# Tuning a nanobody against a Fibrisoma response regulator receiver protein

How can a binder cover a surface that is partly oily and partly polar without stranding groups that need hydrogen bonds? This site, on a response regulator receiver protein from Fibrisoma, spans helices, a strand and connecting loops. Alanines and glycines lie among larger hydrophobic side chains and scattered charges, so both shape and polarity must be matched.

Target sequence: MLHRNCPLIYVVDDDADDTYVLSVLFEENHKDCTVRFLKDGSDLMIRLTHSLDGRLPDLILLDLHMPILSGKEILQLLACDEQLRSIPVAVMSGSDEESVVKYCFQLGAAAFISKIKSYPQLVQAVDGLMKQCLFSTAD

Starting nanobody (VHH): QVQLQESGGGLVQPGGSLRLSCAASGDIRSILNMGWYRQSPGKQRELVATIQTWDGGAHVYSVKGRFTISRENAKNAWYLQMNSLKPEDTGVYYCHAFSIRREQSWGQGTQVTVSS

In silico complex, binder last:
């Protein structure tokens, strides 16, 4: 069902270098996706709660370290809503903070992606995640 | 739907080793990550280890390198190797899967008892 429409991806990250890398990644490797780049949790929650895209995203790529509302706080907010907690969330981090990653999985994160990887490794990780999240609902 | 079956638990002396196995059946292609949780007597269930199906990324928590999680793709099976076991590792160990279909699947649990 979801794969009959263009996949909708939200990227929540306030770092301009990270968002540039991800924009190139999606433009080069996932041209059929609609990708929204959101600067913080407020932008995310406004877009979700007001249905600004007319549907929920198929995947959220969520940076842990943001200045106003952290990725952990966003996961907590998403977990409190029956519809929003069903959205797969992949947590992205430029660090190896294993205690934070453990907590995010306990809060319902579906995946963790290290931002330390080379660009080809990042492409491979995102492509694999996209295939798992989107393709498994196609029948 | 994903069904999970644990095996490999038992009674072991401190310093010993056990390998827990989790066999998955059903819609295994939908699994995004597999984990092992444990529940000690009188405590809440806690996450011990996770492994991601698309890239094999593995994390082990709070056991100072004594446990290792792995996957055997050909058998649709996941393993928790537990070395240098301590009495505080005693508990019921649960295999857990989180699917893209927003479903969480739990095994029945396997008892691990480490007694001096």
């Amino acid at each position: 069902m979801l794969h009959r429409n263009c996949p909708l991806i939200y990227v929540v990250d306030d770092d301009a270098d990270d968002t540039y890398v991800l924009s190139v990644l999606f433009e080069e490797n996932h041209k059929d996706c609609t990708v929204r780049f959101l600067k913080d949790g407020s932008d995310l929650m406004i877009r979700l709660t007001h249905s600004l895209d007319g549907r929920l995203p198929d995947l959220i790529l969520l940076d842990l370290h943001m200045p106003i509302l952290s990725g952990k706080e966003i996961l907590q907010l998403l977990a409190c809503d029956e519809q929003l907690r069903s959205i797969p969330v992949a947590v992205m981090s430029g660090s190896d903070e294993e205690s934070v990653v453990k907590y995010c999985f306990q809060l319902g994160a579906a995946a963790f992606i290290s931002k330390i990887k080379s660009y080809p490794q990042l492409v491979q990780a995102v492509d694999g995640l996209m295939k798992q999240c989107l393709f498994s609902t196609a029948d | 739907q994903v069904q999970l079956q644990e095996s490999g638990g038992g009674l072991v002396q401190p310093g010993g080793s056990l390998r827990l196995s989790c066999a998955a059946s059903g819609d295994i292609r939908s699994i995004l990550n597999m984990g092992w949780y444990r529940q000690s007597p009188g405590k809440q269930r806690e996450l011990v280890a996770t492994i991601q199906t698309w890239d094999g990324g593995a994390h082990v928590y709070s056991v100072k390198g004594r446990f290792t999680i792995s996957r055997e793709n050909a058998k649709n099976a996941w393993y928790l190797q537990m070395n240098s076991l301590k009495p505080e590792d005693t508990g019921v160990y649960y295999c857990h899967a989180f699917s893209i279909r927003r479903e969480q699947s739990w095994g029945q649990g396997t008892q691990v008892t480490v007694s001096s």

Every structure here, and every rise, fall or lack of change in affinity, is a computational estimate rather than a measurement. Residues are numbered sequentially along each chain, not by an antibody scheme.

The nanobody's three binding loops, CDR1, CDR2 and CDR3, all meet the target, helped by framework residues. Each step makes swaps in the nanobody and compares the result with the reference, the best design so far, beginning with the starting sequence.

## Step 1: Asp55Tyr and Phe98Leu

What happens when CDR2 gains a ring and CDR3 loses one?

Prediction: Affinity decreases. In the reference, Asp55 has no lasting target contact and Phe98 rests on target Ala110. The variant cannot be placed reliably, so neither swap can be singled out.

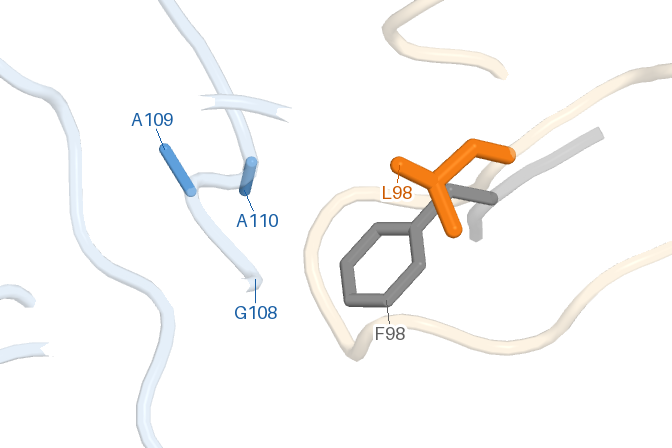
Phe98Leu near target Gly108, Ala109 and Ala110, with the old side chain gray, the new one orange and target residues blue. Dashes in these pictures mark polar contacts in a single prediction; some don't hold up in repeat predictions, and the text doesn't count them.

## Step 2: Trp54Glu and Arg102Phe

How does an acid in CDR2 combine with an aromatic ring in CDR3?

Prediction: The pair lowers affinity. Trp54 covers target Ala111, Ala125, Gly128, Leu129 and Gln132, while Arg102 hydrogen-bonds to the backbone of target Arg85. No dependable pose emerges. Putting charge on a largely nonpolar patch and removing a hydrogen-bond donor could both cost something.

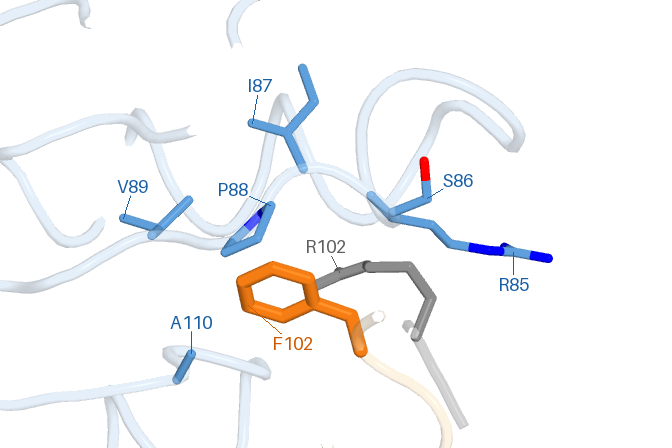
Arg102Phe near target Arg85 to Val89 and Ala110, with the variant laid onto the earlier design's pose.

## Step 3: Arg102Leu

Can leucine stand in for this CDR3 arginine?

Prediction: Affinity decreases, and the binding geometry becomes uncertain. Arg102 lies along target Arg85 to Pro88. Like phenylalanine, leucine offers packing but no side-chain hydrogen bond, which suggests that arginine's polar tip matters.

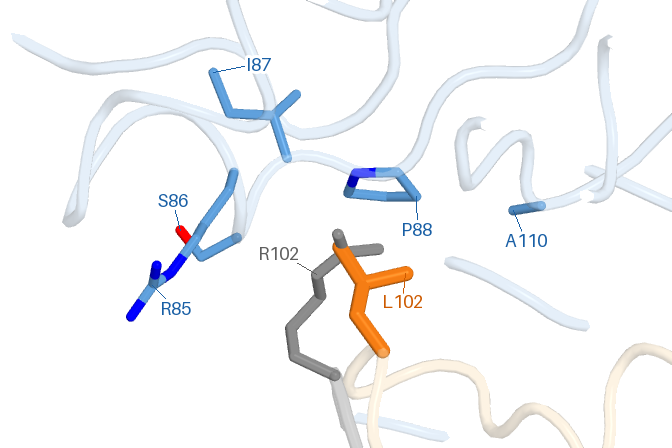
Arg102Leu beside target Arg85 to Pro88 and Ala110.

## Step 4: Arg101Gly

What does removing the neighboring CDR3 side chain do?

Prediction: Affinity is essentially unchanged. Arg101 only grazes target Thr137, and Gly101 only grazes target Ser86, so this side chain probably contributes little. The reference keeps Arg101.

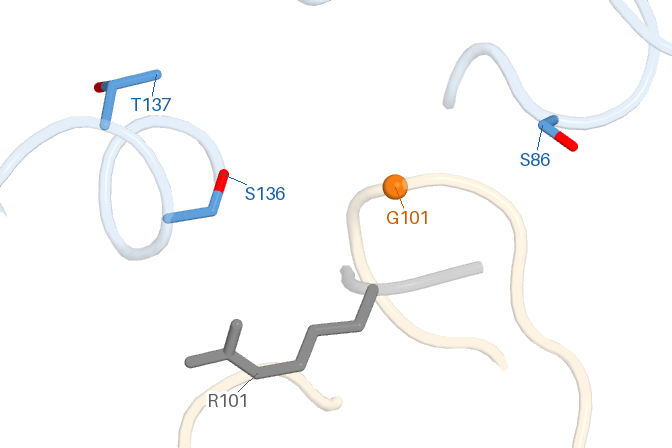
Arg101Gly near target Ser86, Ser136 and Thr137.

## Step 5: Asn33Ile and Ile100Tyr

How do a hydrophobic residue in CDR1 and a bulkier one in CDR3 fare?

Prediction: Together they decrease affinity. Asn33 touches target Phe105 and hydrogen-bonds to the backbone of target Ala110; Ile100 sits against target Pro88, Cys133 and Ser136. With the new pose unresolved, a lost bond and crowding by tyrosine are both possible causes.

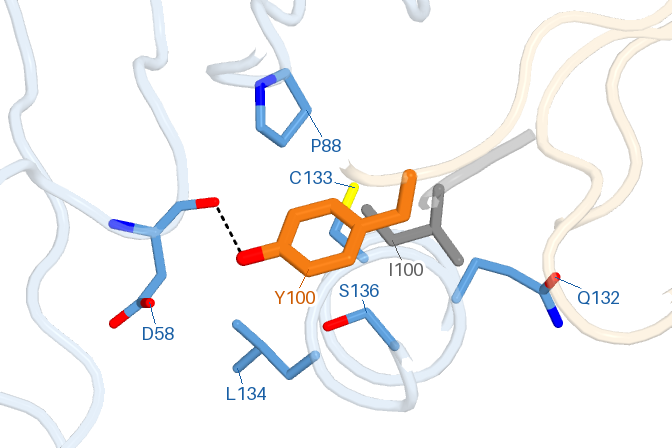
Ile100Tyr near target Pro88, Gln132, Cys133 and Ser136.

## Step 6: Thr53Val

What follows when a CDR2 hydroxyl becomes a methyl group?

Prediction: Affinity falls, and no trustworthy pose is found. Thr53 just brushes target Gln132, so its contacts do not explain the result. Since valine is nearly the same shape, the hydroxyl may help organize the loop.

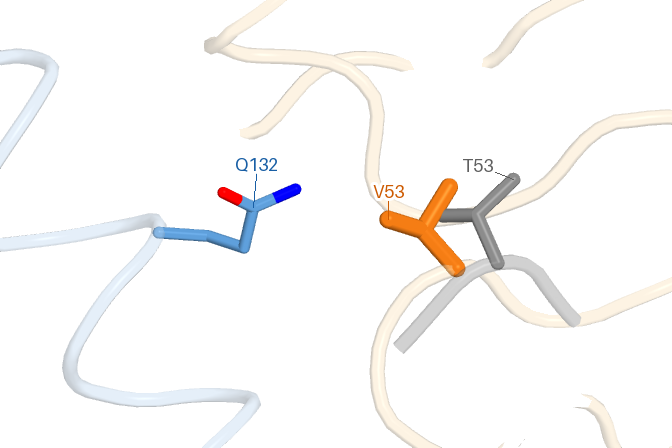
Thr53Val beside target Gln132.

## Step 7: Asn33Arg

How does a long, positively charged side chain fare here in CDR1?

Prediction: Affinity increases greatly. Arg33 still packs against target Phe105, but its backbone hydrogen bond goes to target Ala109 instead of Ala110. Arginine can lay its stem along a ring while donating to carbonyls, which plausibly suits this spot. The gain comes even though binder Leu47 loses target Gln106 and binder Arg102 lies near the like charge of target Arg85. This variant becomes the reference.

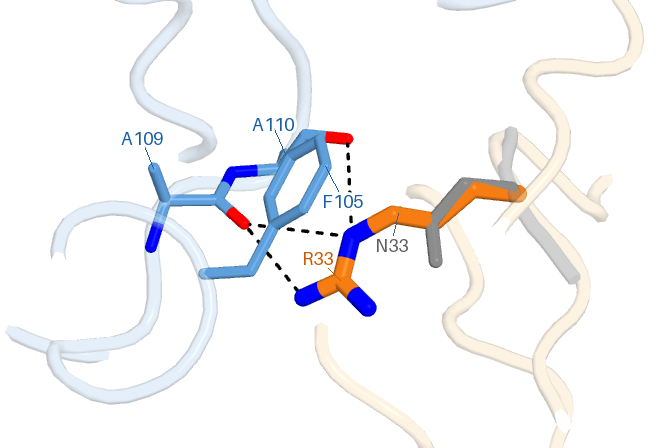
Asn33Arg with target Phe105, Ala109 and Ala110.

## Step 8: Phe98Tyr and Arg101His

What comes of adding a hydroxyl and a histidine to CDR3?

Prediction: Affinity decreases. Tyr98 keeps the contact with target Ala110 and adds a hydrogen bond to the backbone of target Gly108, while His101 hardly reaches target Ser136. Elsewhere, binder Leu32 loses target Cys133 and binder Ser62 loses a backbone hydrogen bond to target Glu98. One new bond does not ensure a net gain.

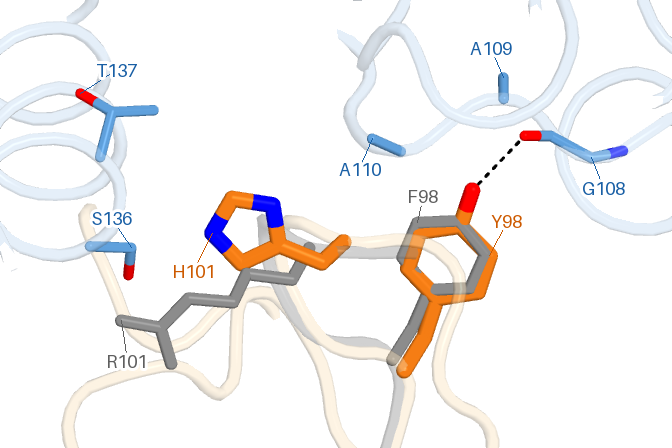
Phe98Tyr and Arg101His near target Gly108 to Ala110, Ser136 and Thr137.

## Step 9: Ser30Asp and Leu32Tyr

How does CDR1 respond to an acid and a larger ring?

Prediction: Affinity drops sharply, with no reliable placement of the nanobody. Ser30 is peripheral, skimming target Gln132 and Ser136, whereas Leu32 nestles against target Gln132 and Cys133. Tyrosine may fit poorly there, though the aspartate could also be responsible.

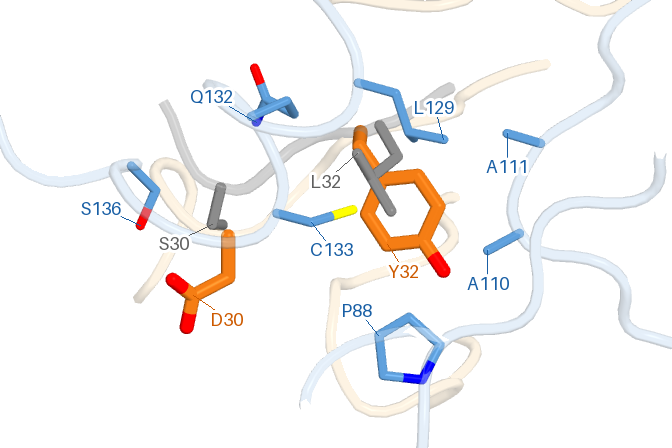
Leu32Tyr and Ser30Asp near target Ala110, Leu129, Gln132, Cys133 and Ser136.

## Step 10: Ile31Phe

What if this branched CDR1 side chain becomes aromatic?

Prediction: A large decrease in affinity follows. Ile31 hydrogen-bonds through its backbone to target Gln132, which Phe31 scarcely contacts, although binder Gln52 gains packing on target Phe105. The ring may disturb the loop shape that presents the backbone.

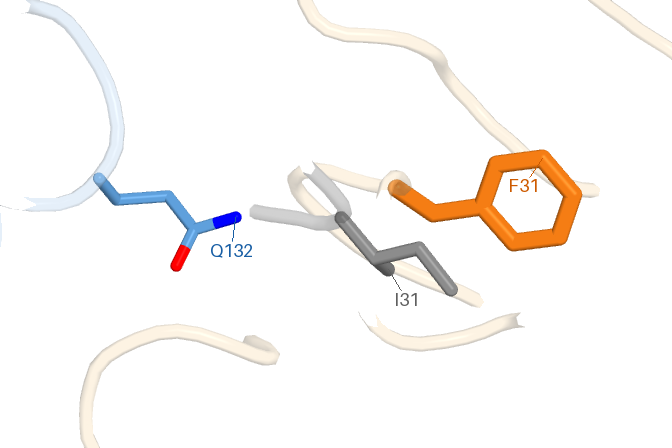
Ile31Phe beside target Gln132.

## Step 11: Ser99Thr and Ile100Val

What do two conservative CDR3 swaps do?

Prediction: Affinity stays about level. Neither serine nor threonine at 99 holds a target contact. Val100 touches target Gln132 and Ser136 as well as Cys133, isoleucine's partner. Binder Arg102 gains a hydrogen bond to the backbone of target Gly108 and sheds its charge clash with target Arg85. These changes bring no clear benefit, and the reference stands.

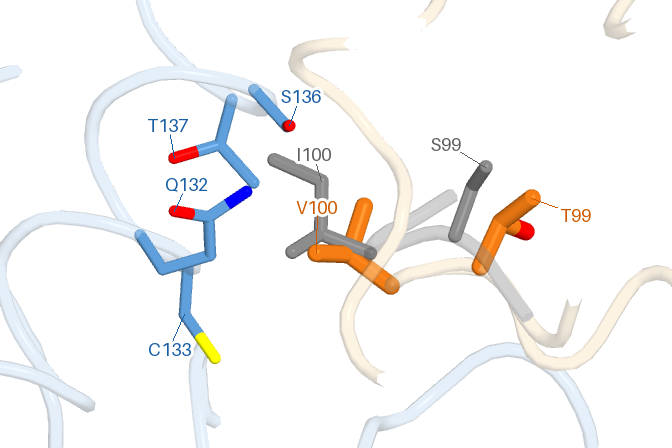
Ile100Val and Ser99Thr near target Gln132, Cys133, Ser136 and Thr137.

## Step 12: Trp54Val and Ile100Val

How does the design respond to smaller side chains in CDR2 and CDR3?

Prediction: Affinity increases. Val54 keeps tryptophan's contacts with target Ala125, Gly128 and Leu129 but gives up Ala111, Ile113 and Gln132. Val100 leaves target Cys133 and only brushes Gln132; binder Leu32 also loses that cysteine, and Phe98 loses target Ala110.

In exchange, binder Asp55 forms a salt bridge with target Lys117, and binder Arg102 bonds to the backbone of target Leu107. Since Ile100Val was part of a neutral pair in step 11, Trp54Val is the likelier cause, perhaps by letting CDR2 settle differently. Both swaps enter the reference.

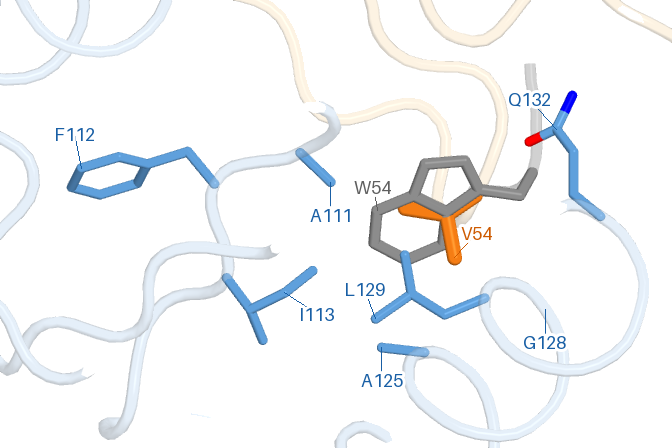
Trp54Val near target Ala111, Ile113, Ala125, Gly128, Leu129 and Gln132.

## Step 13: Gln52Val

Can valine take the place of this CDR2 glutamine?

Prediction: Affinity decreases steeply. Gln52 packs against target Ala111 and hydrogen-bonds to the strand backbone at target Phe112. Val52 contacts target Phe105 instead, and the nanobody shifts: its Val54 loses target Ala125 and its His59 loses target Val101, while Phe98 regains target Ala110. The glutamine's bond probably anchors the pose.

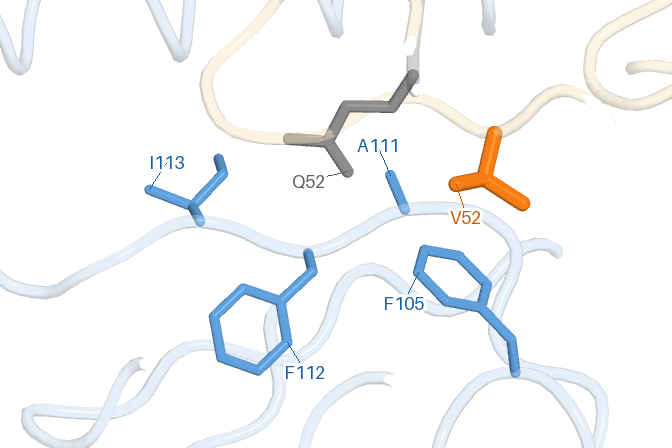
Gln52Val near target Phe105 and Ala111 to Ile113.

## Step 14: Leu32Lys

What does a positive charge do at this CDR1 position?

Prediction: Affinity falls a long way, and the pose is left in doubt. Leu32 now lies against target Ala110 and Gln132. Neither can neutralize a lysine, so this spot seems to suit a medium-sized nonpolar residue, consistent with step 9.

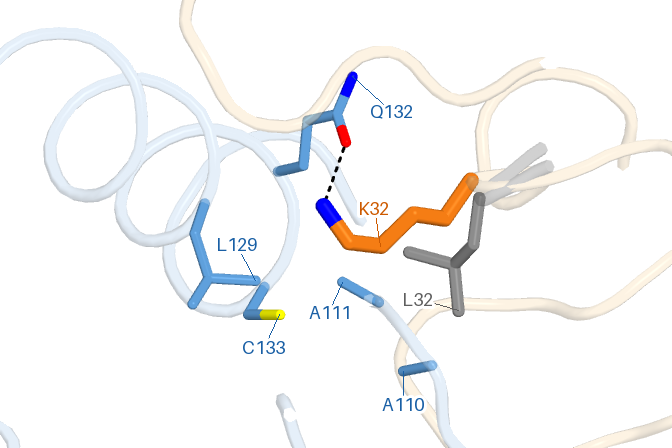
Leu32Lys near target Ala110, Leu129, Gln132 and Cys133.

## Step 15: Thr53Phe

How does a ring fare in place of this CDR2 threonine?

Prediction: The result is a large decrease in affinity. Thr53 now packs against target Gln132, but Phe53 makes only glancing contact and the nanobody moves. Binder residues 32, 54 and 55 gain packing, yet binder Ile31 loses its hydrogen bond, and binder His59 and Tyr61 lose target Val101 and Glu98, respectively. Because valine also lowered predicted affinity, bulk alone is unlikely to be the explanation; both lack the hydroxyl.

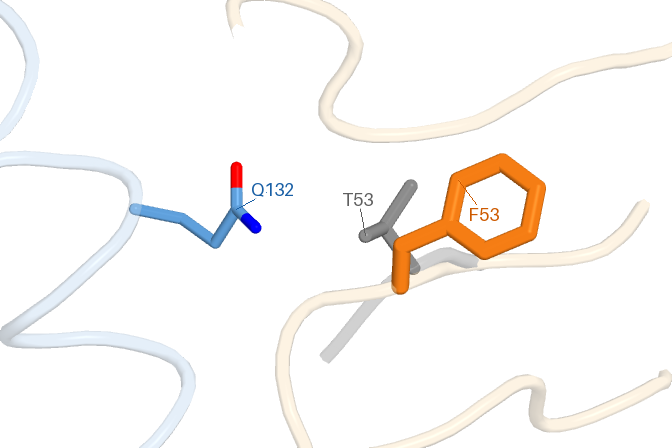
Thr53Phe beside target Gln132.

## Step 16: Gln52Ala and Phe98Arg

What happens with a shortened CDR2 side chain and another arginine in CDR3?

Prediction: Affinity decreases greatly, and no convincing complex emerges. Alanine cannot make Gln52's bond to target Phe112, echoing step 13. However, arginine also replaces the ring resting on target Gly108, so the two effects cannot be separated.

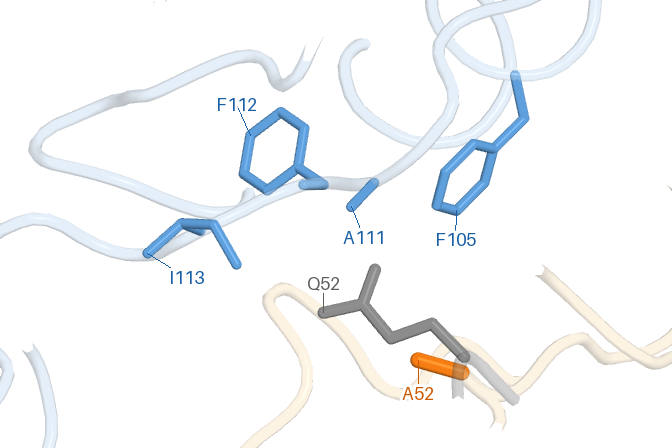
Gln52Ala near target Phe105 and Ala111 to Ile113, with the variant laid onto the earlier design's pose.

## Step 17: Val54Arg

How does arginine fare at this position in CDR2?

Prediction: Affinity drops heavily, and the binding mode is undetermined. Val54 covers target Ala125, Gly128 and Leu129, a helix face with no charged side chain among those three. Together with the glutamate in step 2, this suggests that the patch disfavors charge of either sign.

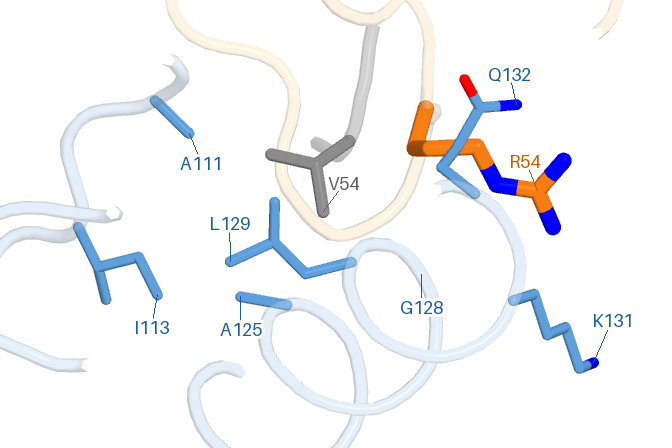
Val54Arg near target Ala125, Gly128, Leu129, Lys131 and Gln132.

## Step 18: Ile28Val and Val54Trp

What follows from trimming a CDR1 residue and returning tryptophan to CDR2?

Prediction: Affinity decreases. Position 28 stays clear of the target with either residue. Trp54 recovers its broad footprint, and binder Leu32 and Phe98 regain target Cys133 and Ala110. But binder Asp55 loses its salt bridge, Arg102 its bond to target Leu107, and Gln52 its packing on target Ala111. This largely reverses step 12, suggesting that tryptophan's extra coverage costs polar contacts, though Ile28Val is not tested alone.

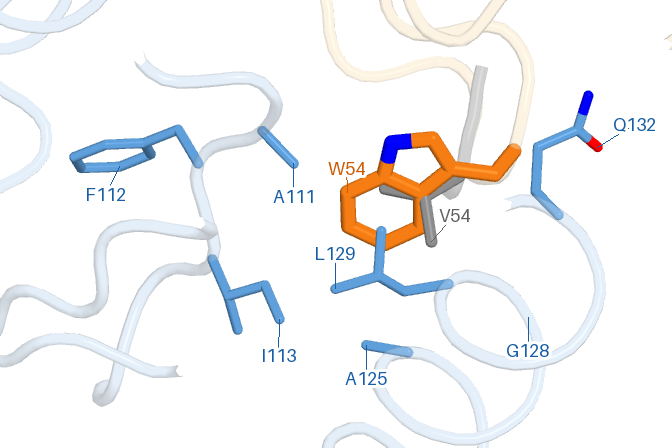
Val54Trp near target Ala111, Ile113, Ala125, Gly128, Leu129 and Gln132.

## The resulting design

The best design is the reference from step 12, carrying Asn33Arg, Trp54Val and Ile100Val. Its predicted affinity is far higher than the starting nanobody's, and its interface is modelled with confidence.

Final sequence: QVQLQESGGGLVQPGGSLRLSCAASGDIRSILRMGWYRQSPGKQRELVATIQTVDGGAHVYSVKGRFTISRENAKNAWYLQMNSLKPEDTGVYYCHAFSVRREQSWGQGTQVTVSS

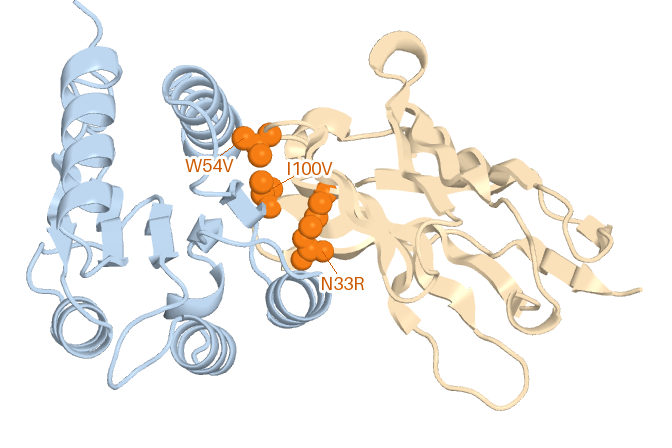
The whole final complex, with the target pale blue, the nanobody pale orange and side chains that differ from the start as orange spheres.

## What this target wants from a binder

The predictions favor side chains that hydrogen-bond to the target's exposed backbone. Binder Arg33 reaches target Phe105 and Ala109, binder Gln52 reaches target Phe112, and binder Arg102 reaches target Arg85 and Leu107. Every variant with a nonpolar replacement at these positions has lower predicted affinity.

Along the target's Ala125 to Gln132 stretch, they favor modest, uncharged side chains: valine at binder position 54, leucine at 32, threonine at 53, and isoleucine at 31, whose backbone bonds to target Gln132. Avoid charge at 32 and 54, and aromatic bulk at all four.

Around this core, the model pairs binder Asp55 with target Lys117 and binder Phe98 with target Gly108, although neither position is varied alone. Binder Leu47, Thr50, His59 and Tyr61, left untested, cover the target helix from Glu98 to Phe105. Binder positions 99 to 101 appear to tolerate some change. Overall, the predictions favor well-placed polar bonds and compact packing over the broadest possible contact.